Q: The target is protein ninG: MKKIDLPKLKKKAQEVFNRWIRERDKNFGCISCGGNVDHAGHYFSSGHYTILTFDEINVNGQCLRCNNFLHGNLIHYRMGLVERYGDKIVGELEIKSRNKVKKWDRVELEDIISKYKL

The starting antibody Fv, with its heavy chain (HC) and light chain (LC) each numbered sequentially, is: VH: EVQLQQSGAELVRPGASVKLSCTTSGFSFDLYFMHWVKQRPEQGLEWIGRLNLIILEAKYDPKFQGKATITVDTSSNTAYLHLSSLTSEDTAVYYCDGERYWKGIDYWGPGTSVTVSS VL: DIVMTQSPSSLTVTTGEKVTMTCKSSQSLYDVFYKINFLTWYQQKPGQSPKLLIYWASTRYSGVPDRFTGSGSGTDFTLSISGVQAEDLAVYYCQNKLVYSNTFGAGTKLELK

Computed backbone of the complex, before any changes:
Amino acid sequence: MKKIDLPKLKKKAQEVFNRWIRERDKNFGCISCGGNVDHAGHYFSSGHYTILTFDEINVNGQCLRCNNFLHGNLIHYRMGLVERYGDKIVGELEIKSRNKVKKWDRVELEDIISKYKL
Amino acid sequence: EVQLQQSGAELVRPGASVKLSCTTSGFSFDLYFMHWVKQRPEQGLEWIGRLNLIILEAKYDPKFQGKATITVDTSSNTAYLHLSSLTSEDTAVYYCDGERYWKGIDYWGPGTSVTVSS
Amino acid sequence: DIVMTQSPSSLTVTTGEKVTMTCKSSQSLYDVFYKINFLTWYQQKPGQSPKLLIYWASTRYSGVPDRFTGSGSGTDFTLSISGVQAEDLAVYYCQNKLVYSNTFGAGTKLELK
């Protein structure tokens, strides 16, 4: 029996996770400016830091302007992370980013979809 | 520490417009919002709106759309409240207020008195 | 539009007494993910600008005395002052602090006998 191929499964997991992040953060607002949440934005990009693709600290709600027009607004992003989680947790995330790459297998991606389904 | 200075008292006629100013000691990276709050004589506080200092977008309470316009000149660290088509209902003290992160309004200006009199 | 209802409109007490005042919102201010309430209390003494007193319903702002206690969740919130002092004479306002709403209650005036 054939299943959704792995790249499509990863895309679905990201869509489910990103929707969960937007719902999680809608009442707090954009991590980098306090405005509306339009996107799930990344402190460390999912393209370069695949280990952090589904990290709940690395991914936070952002407004369209901060995420797109200000290219993530990373200085204010980090300031928001420190205010929300503290220097220690943000420092741990930055250390975790040193091991950039993870290959996500089918079971892991299915578990992510199940965990973050609203 | 953020300190707020507001322009002097205004005595104006019905139908006129007025532009109130609020100068801060500096827009620090952690000063995210400038709010404007109205207080009529012996009455409570009314939120007019806020300017997001990071993305330069304003939001208004529906009661004040069309009445109030909030702008900023970042080169002079000055926020403005423009009130149009003044009536006796606009007689009030107008506070400009700073918010560092969205926990609450933690800096309050001294207020500017506006009196609308025929 | 979120309506904030404060009661009573005024209280008259003697110094040393405990006072309690309430704030009700027309919608829940509770966040299930972060387990906080987006409710803020302000104190405005006569002739002064308001001051931030409590945020997230129960967290005292820096410098606020221990006698001020915020409590409640969802739609029902309480501000208590244990051992009221003369300097506590003020109007107390609640405000919802959601991203999309920032309305104030009408206030509770605290007076001394």

A: All structures and effects described here come from computation, not from experiment.

Q: The first mutant has LC F33I and F38L, both in CDR-L1. F33 packs against target W20, E23 and R24, and F38 against N27 and F28. What happens?

A: The modelled interface deteriorates sharply. I33 no longer reaches E23, and although L38 keeps both partners, target F28 loses its contact with LC W56 and a backbone hydrogen bond from HC W102. Flat rings probably fill this patch better than branched side chains.

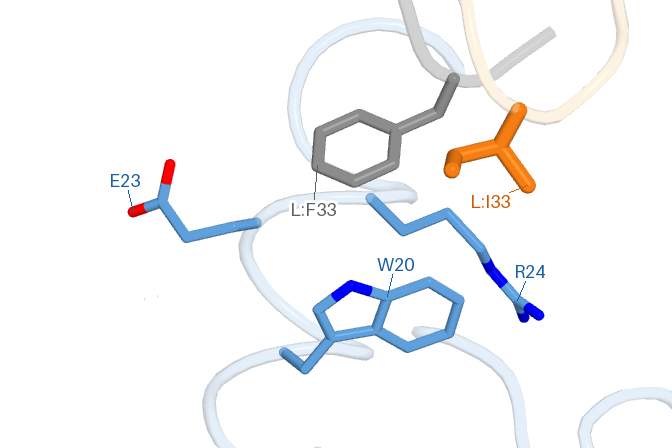
LC F33I beside target W20, E23 and R24, with the old side chain gray, the new one orange and the target's residues blue. Each close-up shows one of several predicted models, with close polar atoms joined by dashes; the description keeps to bonds found in a majority of the models.

Q: What about HC K59P with LC Y34F and F38L? K59, in CDR-H2, hydrogen-bonds to target N36. Y34, in CDR-L1, bonds to R24 and D25 and lies against R24, F28 and R84, while F38 touches N27 and F28.

A: The modelled interface deteriorates. P59 makes no lasting contact, F34 lacks the hydroxyl for hydrogen bonding, and L38 retains only target F28. Any of these losses could be responsible.

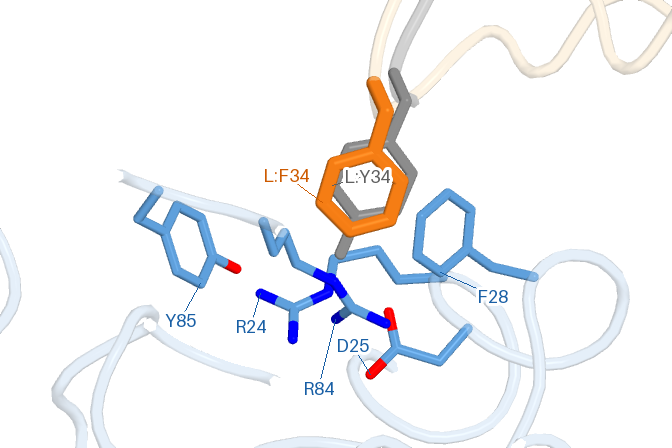
LC Y34F with target R24, D25, F28, R84 and Y85.

Q: And LC F33Y with V99A? F33 rests on target W20, E23 and R24, and V99, in CDR-L3, on N27 and F28.

A: The modelled interface improves, making this the working design. Y33 stays against target W20 and R24 and adds a hydrogen bond to E56, while A99 forms a backbone-to-backbone bond with N27. The added hydroxyl and the smaller side chain may both help.

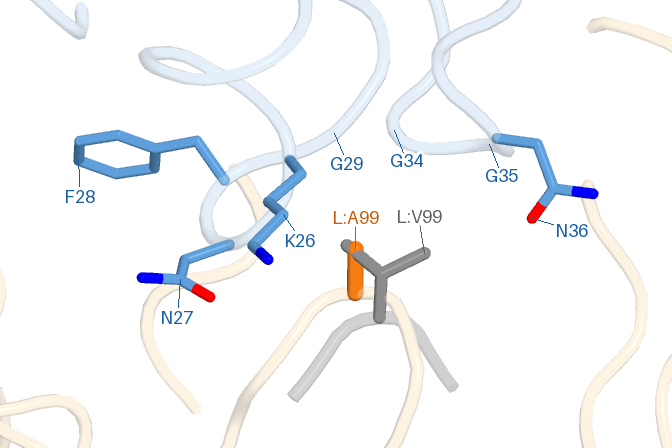
LC V99A near target N27 and F28.

Q: Next come LC Y33R and F38Y. Y33 contacts target W20, R24 and E56, and F38 contacts N27 and F28.

A: This time the modelled interface deteriorates greatly. R33 forms a salt bridge with target E56 but leaves W20 and brings a positive charge close to R24, which plausibly outweighs the gain. Y38 keeps the same partners, though it could share the blame.

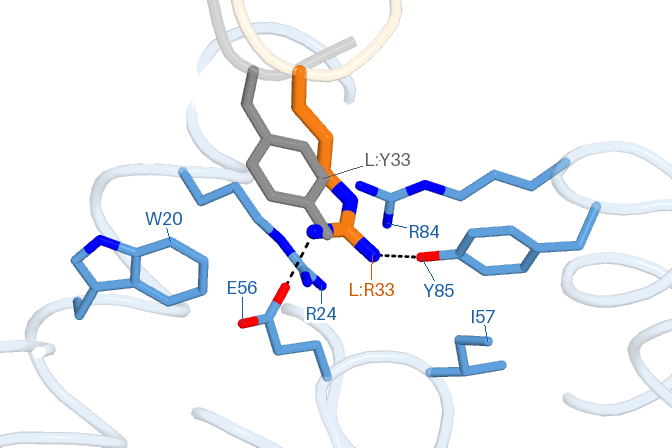
LC Y33R among target W20, R24 and E56.

Q: LC D31, in CDR-L1, and the backbone of LC A99 both hydrogen-bond to target N27. What do D31E and A99Y do?

A: The modelled interface deteriorates. Y99 adds contacts with target G35 and N36, but E31 only grazes R24 and N27, and LC Y100 also loses its bond to N27. The bonds around N27 may matter more than extra surface.

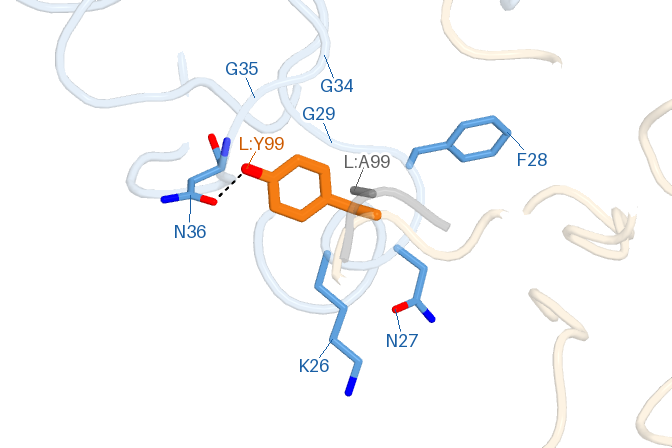
LC A99Y alongside target N27, G35 and N36.

Q: How about HC K103R with LC Y34H? K103, in CDR-H3, forms a salt bridge with target E83. Y34 now bonds to R24, D25 and Y85, and also packs against F28 and R84.

A: The modelled interface is essentially unchanged, and the working design stays. R103 preserves the salt bridge, and H34 bonds to target D25, R84 and the R24 backbone while touching F28. Histidine, another polar ring, seems able to stand in for tyrosine.

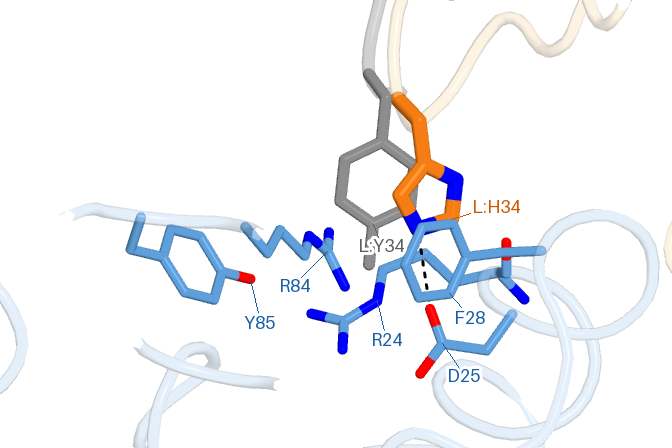
LC Y34H with target R24, D25, F28, R84 and Y85.

Q: Take HC D30S with LC Y34G. D30, in CDR-H1, only brushes target M79, whereas Y34 sits among R24, D25, F28, R84 and Y85.

A: The modelled interface deteriorates. S30 remains marginal, while G34 keeps just a faint contact with target R84, and LC I36 and W56 come away from F28. Removing the ring probably leaves a gap that loosens its neighbours.

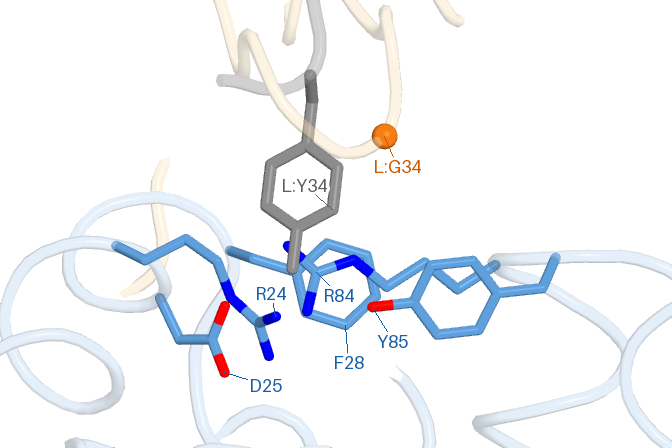
LC Y34G amid target R24, D25, F28, R84 and Y85.

Q: What follows from HC K103H with LC Y34L and A99V? K103 pairs with target E83, Y34 bonds to R24, D25 and Y85, and A99 to the N27 backbone.

A: Together they make the modelled interface deteriorate. H103 hardly reaches target E83, L34 packs against R24, F28 and R84 without hydrogen bonds, and V99 touches N27 and F28 but loses the backbone bond. Greasy contact apparently cannot replace these polar links.

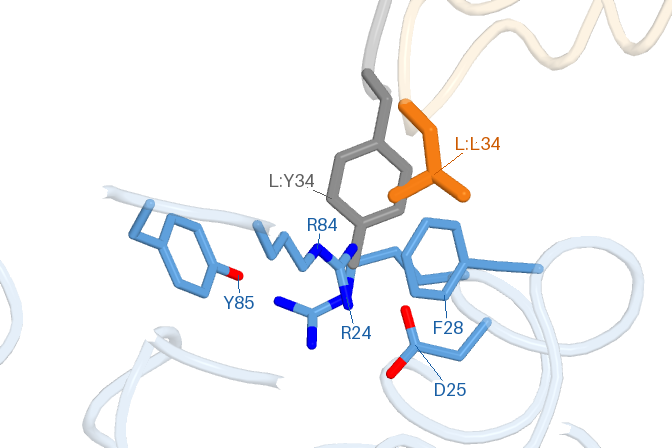
LC Y34L against target R24, F28 and R84.

Q: Now consider HC Y32Q and LC D31N. Y32, in CDR-H1, lies against target C33 and H76, and D31 bonds to N27.

A: The modelled interface improves, and both mutations enter the working design. N31 keeps the bond to target N27 and adds one to the R24 backbone, probably because an amide can donate hydrogen bonds where aspartate cannot. Q32 only skims S32 and C33, so its contribution is unclear.

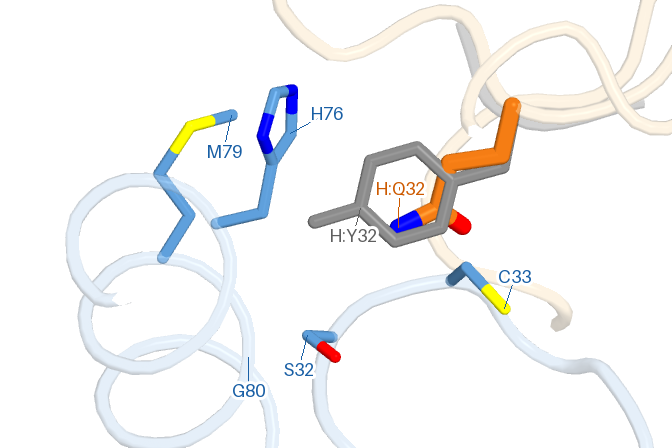
HC Y32Q near target S32, C33 and H76.

Q: What of HC E99D, Y101F and W102E, all in CDR-H3? E99 has no stable contact, Y101 touches target E83, and W102 packs against F28, I31 and G80.

A: With these the modelled interface improves, so all are carried forward. E102 touches target F28 and forms a salt bridge with R84, which may offset its closeness to the acidic E83 and the loss of HC K103's salt bridge. D99 and F101 make no lasting contact, but HC Q32 now bonds to the target C33 backbone. No single mutation can take the credit.

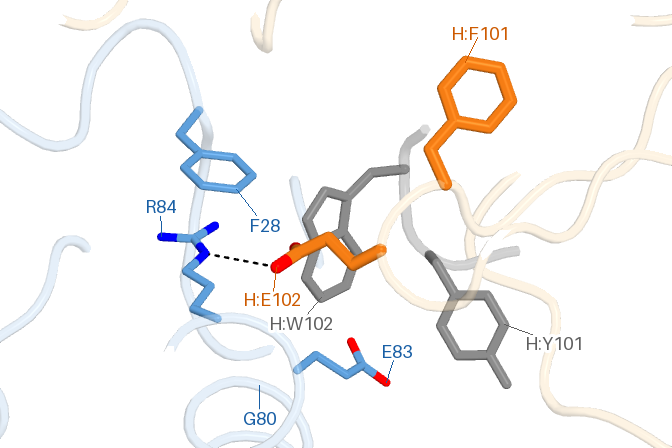
HC W102E and Y101F with target F28, G80, E83 and R84, the old binder overlaid on the new pose.

Q: HC F33, in CDR-H1, rests on target G34, and LC I36, in CDR-L1, on target F28. How do HC F33L and LC I36M fare?

A: The modelled interface deteriorates severely. The prediction settles on no reliable binding arrangement, so contacts cannot explain the result.

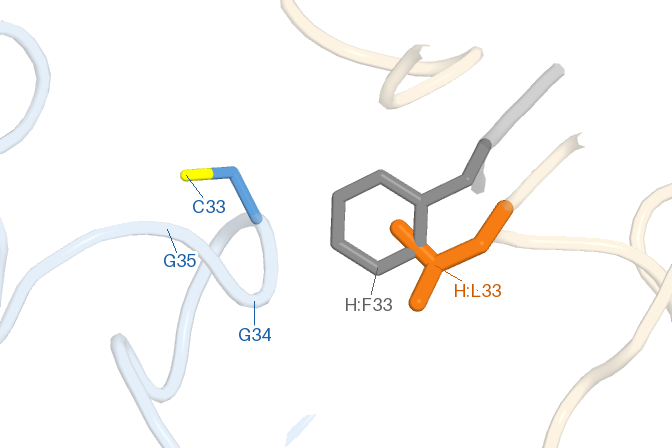
HC F33L beside target C33, G34 and G35.

Q: And LC Y30W with N31G, both in CDR-L1? Y30's backbone bonds to target N27, and N31 bonds to N27 and the R24 backbone.

A: There is a large deterioration in the modelled interface. Both new residues merely graze target N27, and their hydrogen bonds are gone. Glycine has no amide to offer, and its flexibility may also unsettle the loop.

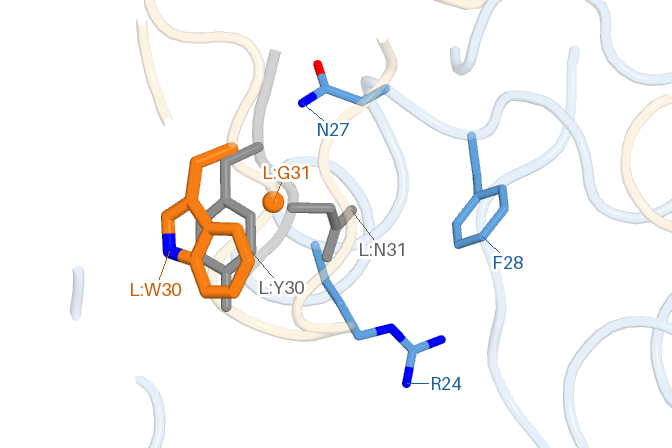
LC N31G and Y30W near target R24, N27 and F28.

Q: What if HC D30S is paired with LC Y34V? D30 now has no stable contact, while Y34 bonds to target R24, D25 and Y85 and touches F28.

A: The modelled interface deteriorates markedly. S30 stays clear of the target, and V34 retains only target F28. LC Y30 and Y33 also lose their bonds to N27 and E56, suggesting that the short, branched valine disturbs the whole loop.

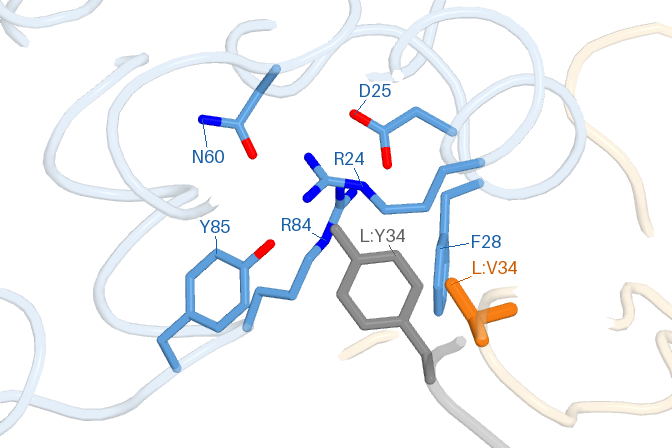
LC Y34V with target R24, D25, F28, R84 and Y85.

Q: How about HC D30G with LC F38W? D30 makes no lasting contact, and F38 lies against target N27 and F28.

A: The modelled interface deteriorates. G30 adds no contact. W38 keeps both partners and gains a hydrogen bond to target N27, but LC Y30 loses its own. The larger ring may crowd this spot, though the glycine could also matter.

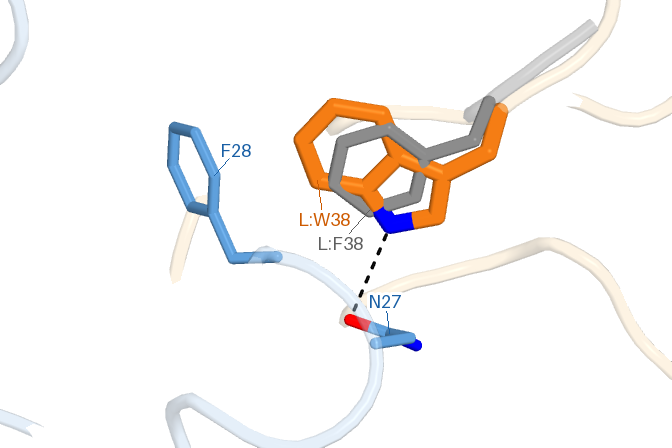
LC F38W against target N27 and F28.

Q: HC E102 pairs with target R84, LC N31 bonds to R24 and N27, and LC Y33 to E56. What do HC E102W, LC N31D and LC Y33F do?

A: These reversions make the modelled interface deteriorate steeply. W102 packs against target F28, E83 and R84 and bonds to the E83 backbone, but cannot form the salt bridge. D31 loses the R24 bond and F33 the E56 bond. Those polar links probably matter, at least collectively.

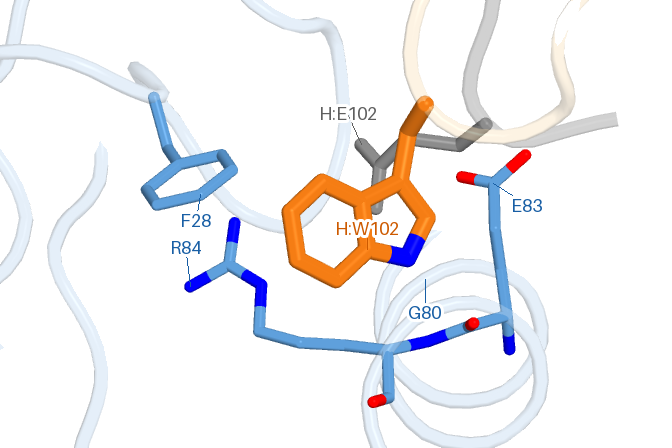
HC E102W among target F28, G80, E83 and R84.

Q: And LC N31D with L98Y? N31 bonds to target N27 and the R24 backbone, and L98, in CDR-L3, touches N27.

A: The modelled interface deteriorates. Y98 gains no new partner, and D31 keeps only the bond to target N27. This again suggests that the amide suits LC position 31, although that change is never made alone.

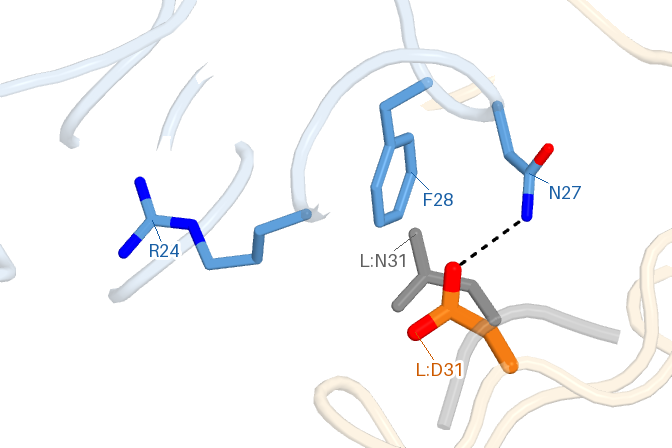
LC N31D beside target R24, N27 and F28.

Q: Which design is best overall?

A: The working design with HC Y32Q, E99D, Y101F and W102E and LC D31N, F33Y and V99A. Its modelled interface is confidently predicted and greatly improved over the start.

Its sequence is: VH: EVQLQQSGAELVRPGASVKLSCTTSGFSFDLQFMHWVKQRPEQGLEWIGRLNLIILEAKYDPKFQGKATITVDTSSNTAYLHLSSLTSEDTAVYYCDGDRFEKGIDYWGPGTSVTVSS VL: DIVMTQSPSSLTVTTGEKVTMTCKSSQSLYNVYYKINFLTWYQQKPGQSPKLLIYWASTRYSGVPDRFTGSGSGTDFTLSISGVQAEDLAVYYCQNKLAYSNTFGAGTKLELK

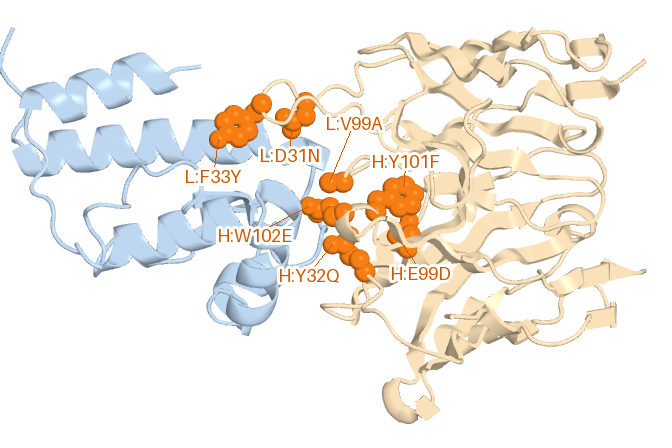
The final complex, with the target pale blue, the binder pale orange and side chains that differ from the start as orange spheres.

Q: What does this target want from a binder?

A: The predictions favor a light chain that combines packing with hydrogen bonds around target R24 to F28. That means an amide at LC 31, tyrosine at LC 33 to span target W20 and E56, a polar ring such as tyrosine or histidine at LC 34, phenylalanine at LC 38 and a small residue at LC 99.

On the heavy chain, they favor glutamate at HC 102 facing target R84, with basic residues near E83, where HC R100 makes the final salt bridge. HC Q32, N52, I54 and I55 gather around target C33, and HC E57 pairs with R65.

The less favored designs put a positive charge at LC 33 beside target R24, remove the polar ring at LC 34, disrupt the bonds to target N27, or replace HC F33 and LC I36 together. Because mutations always come in groups, each single-position preference remains an inference.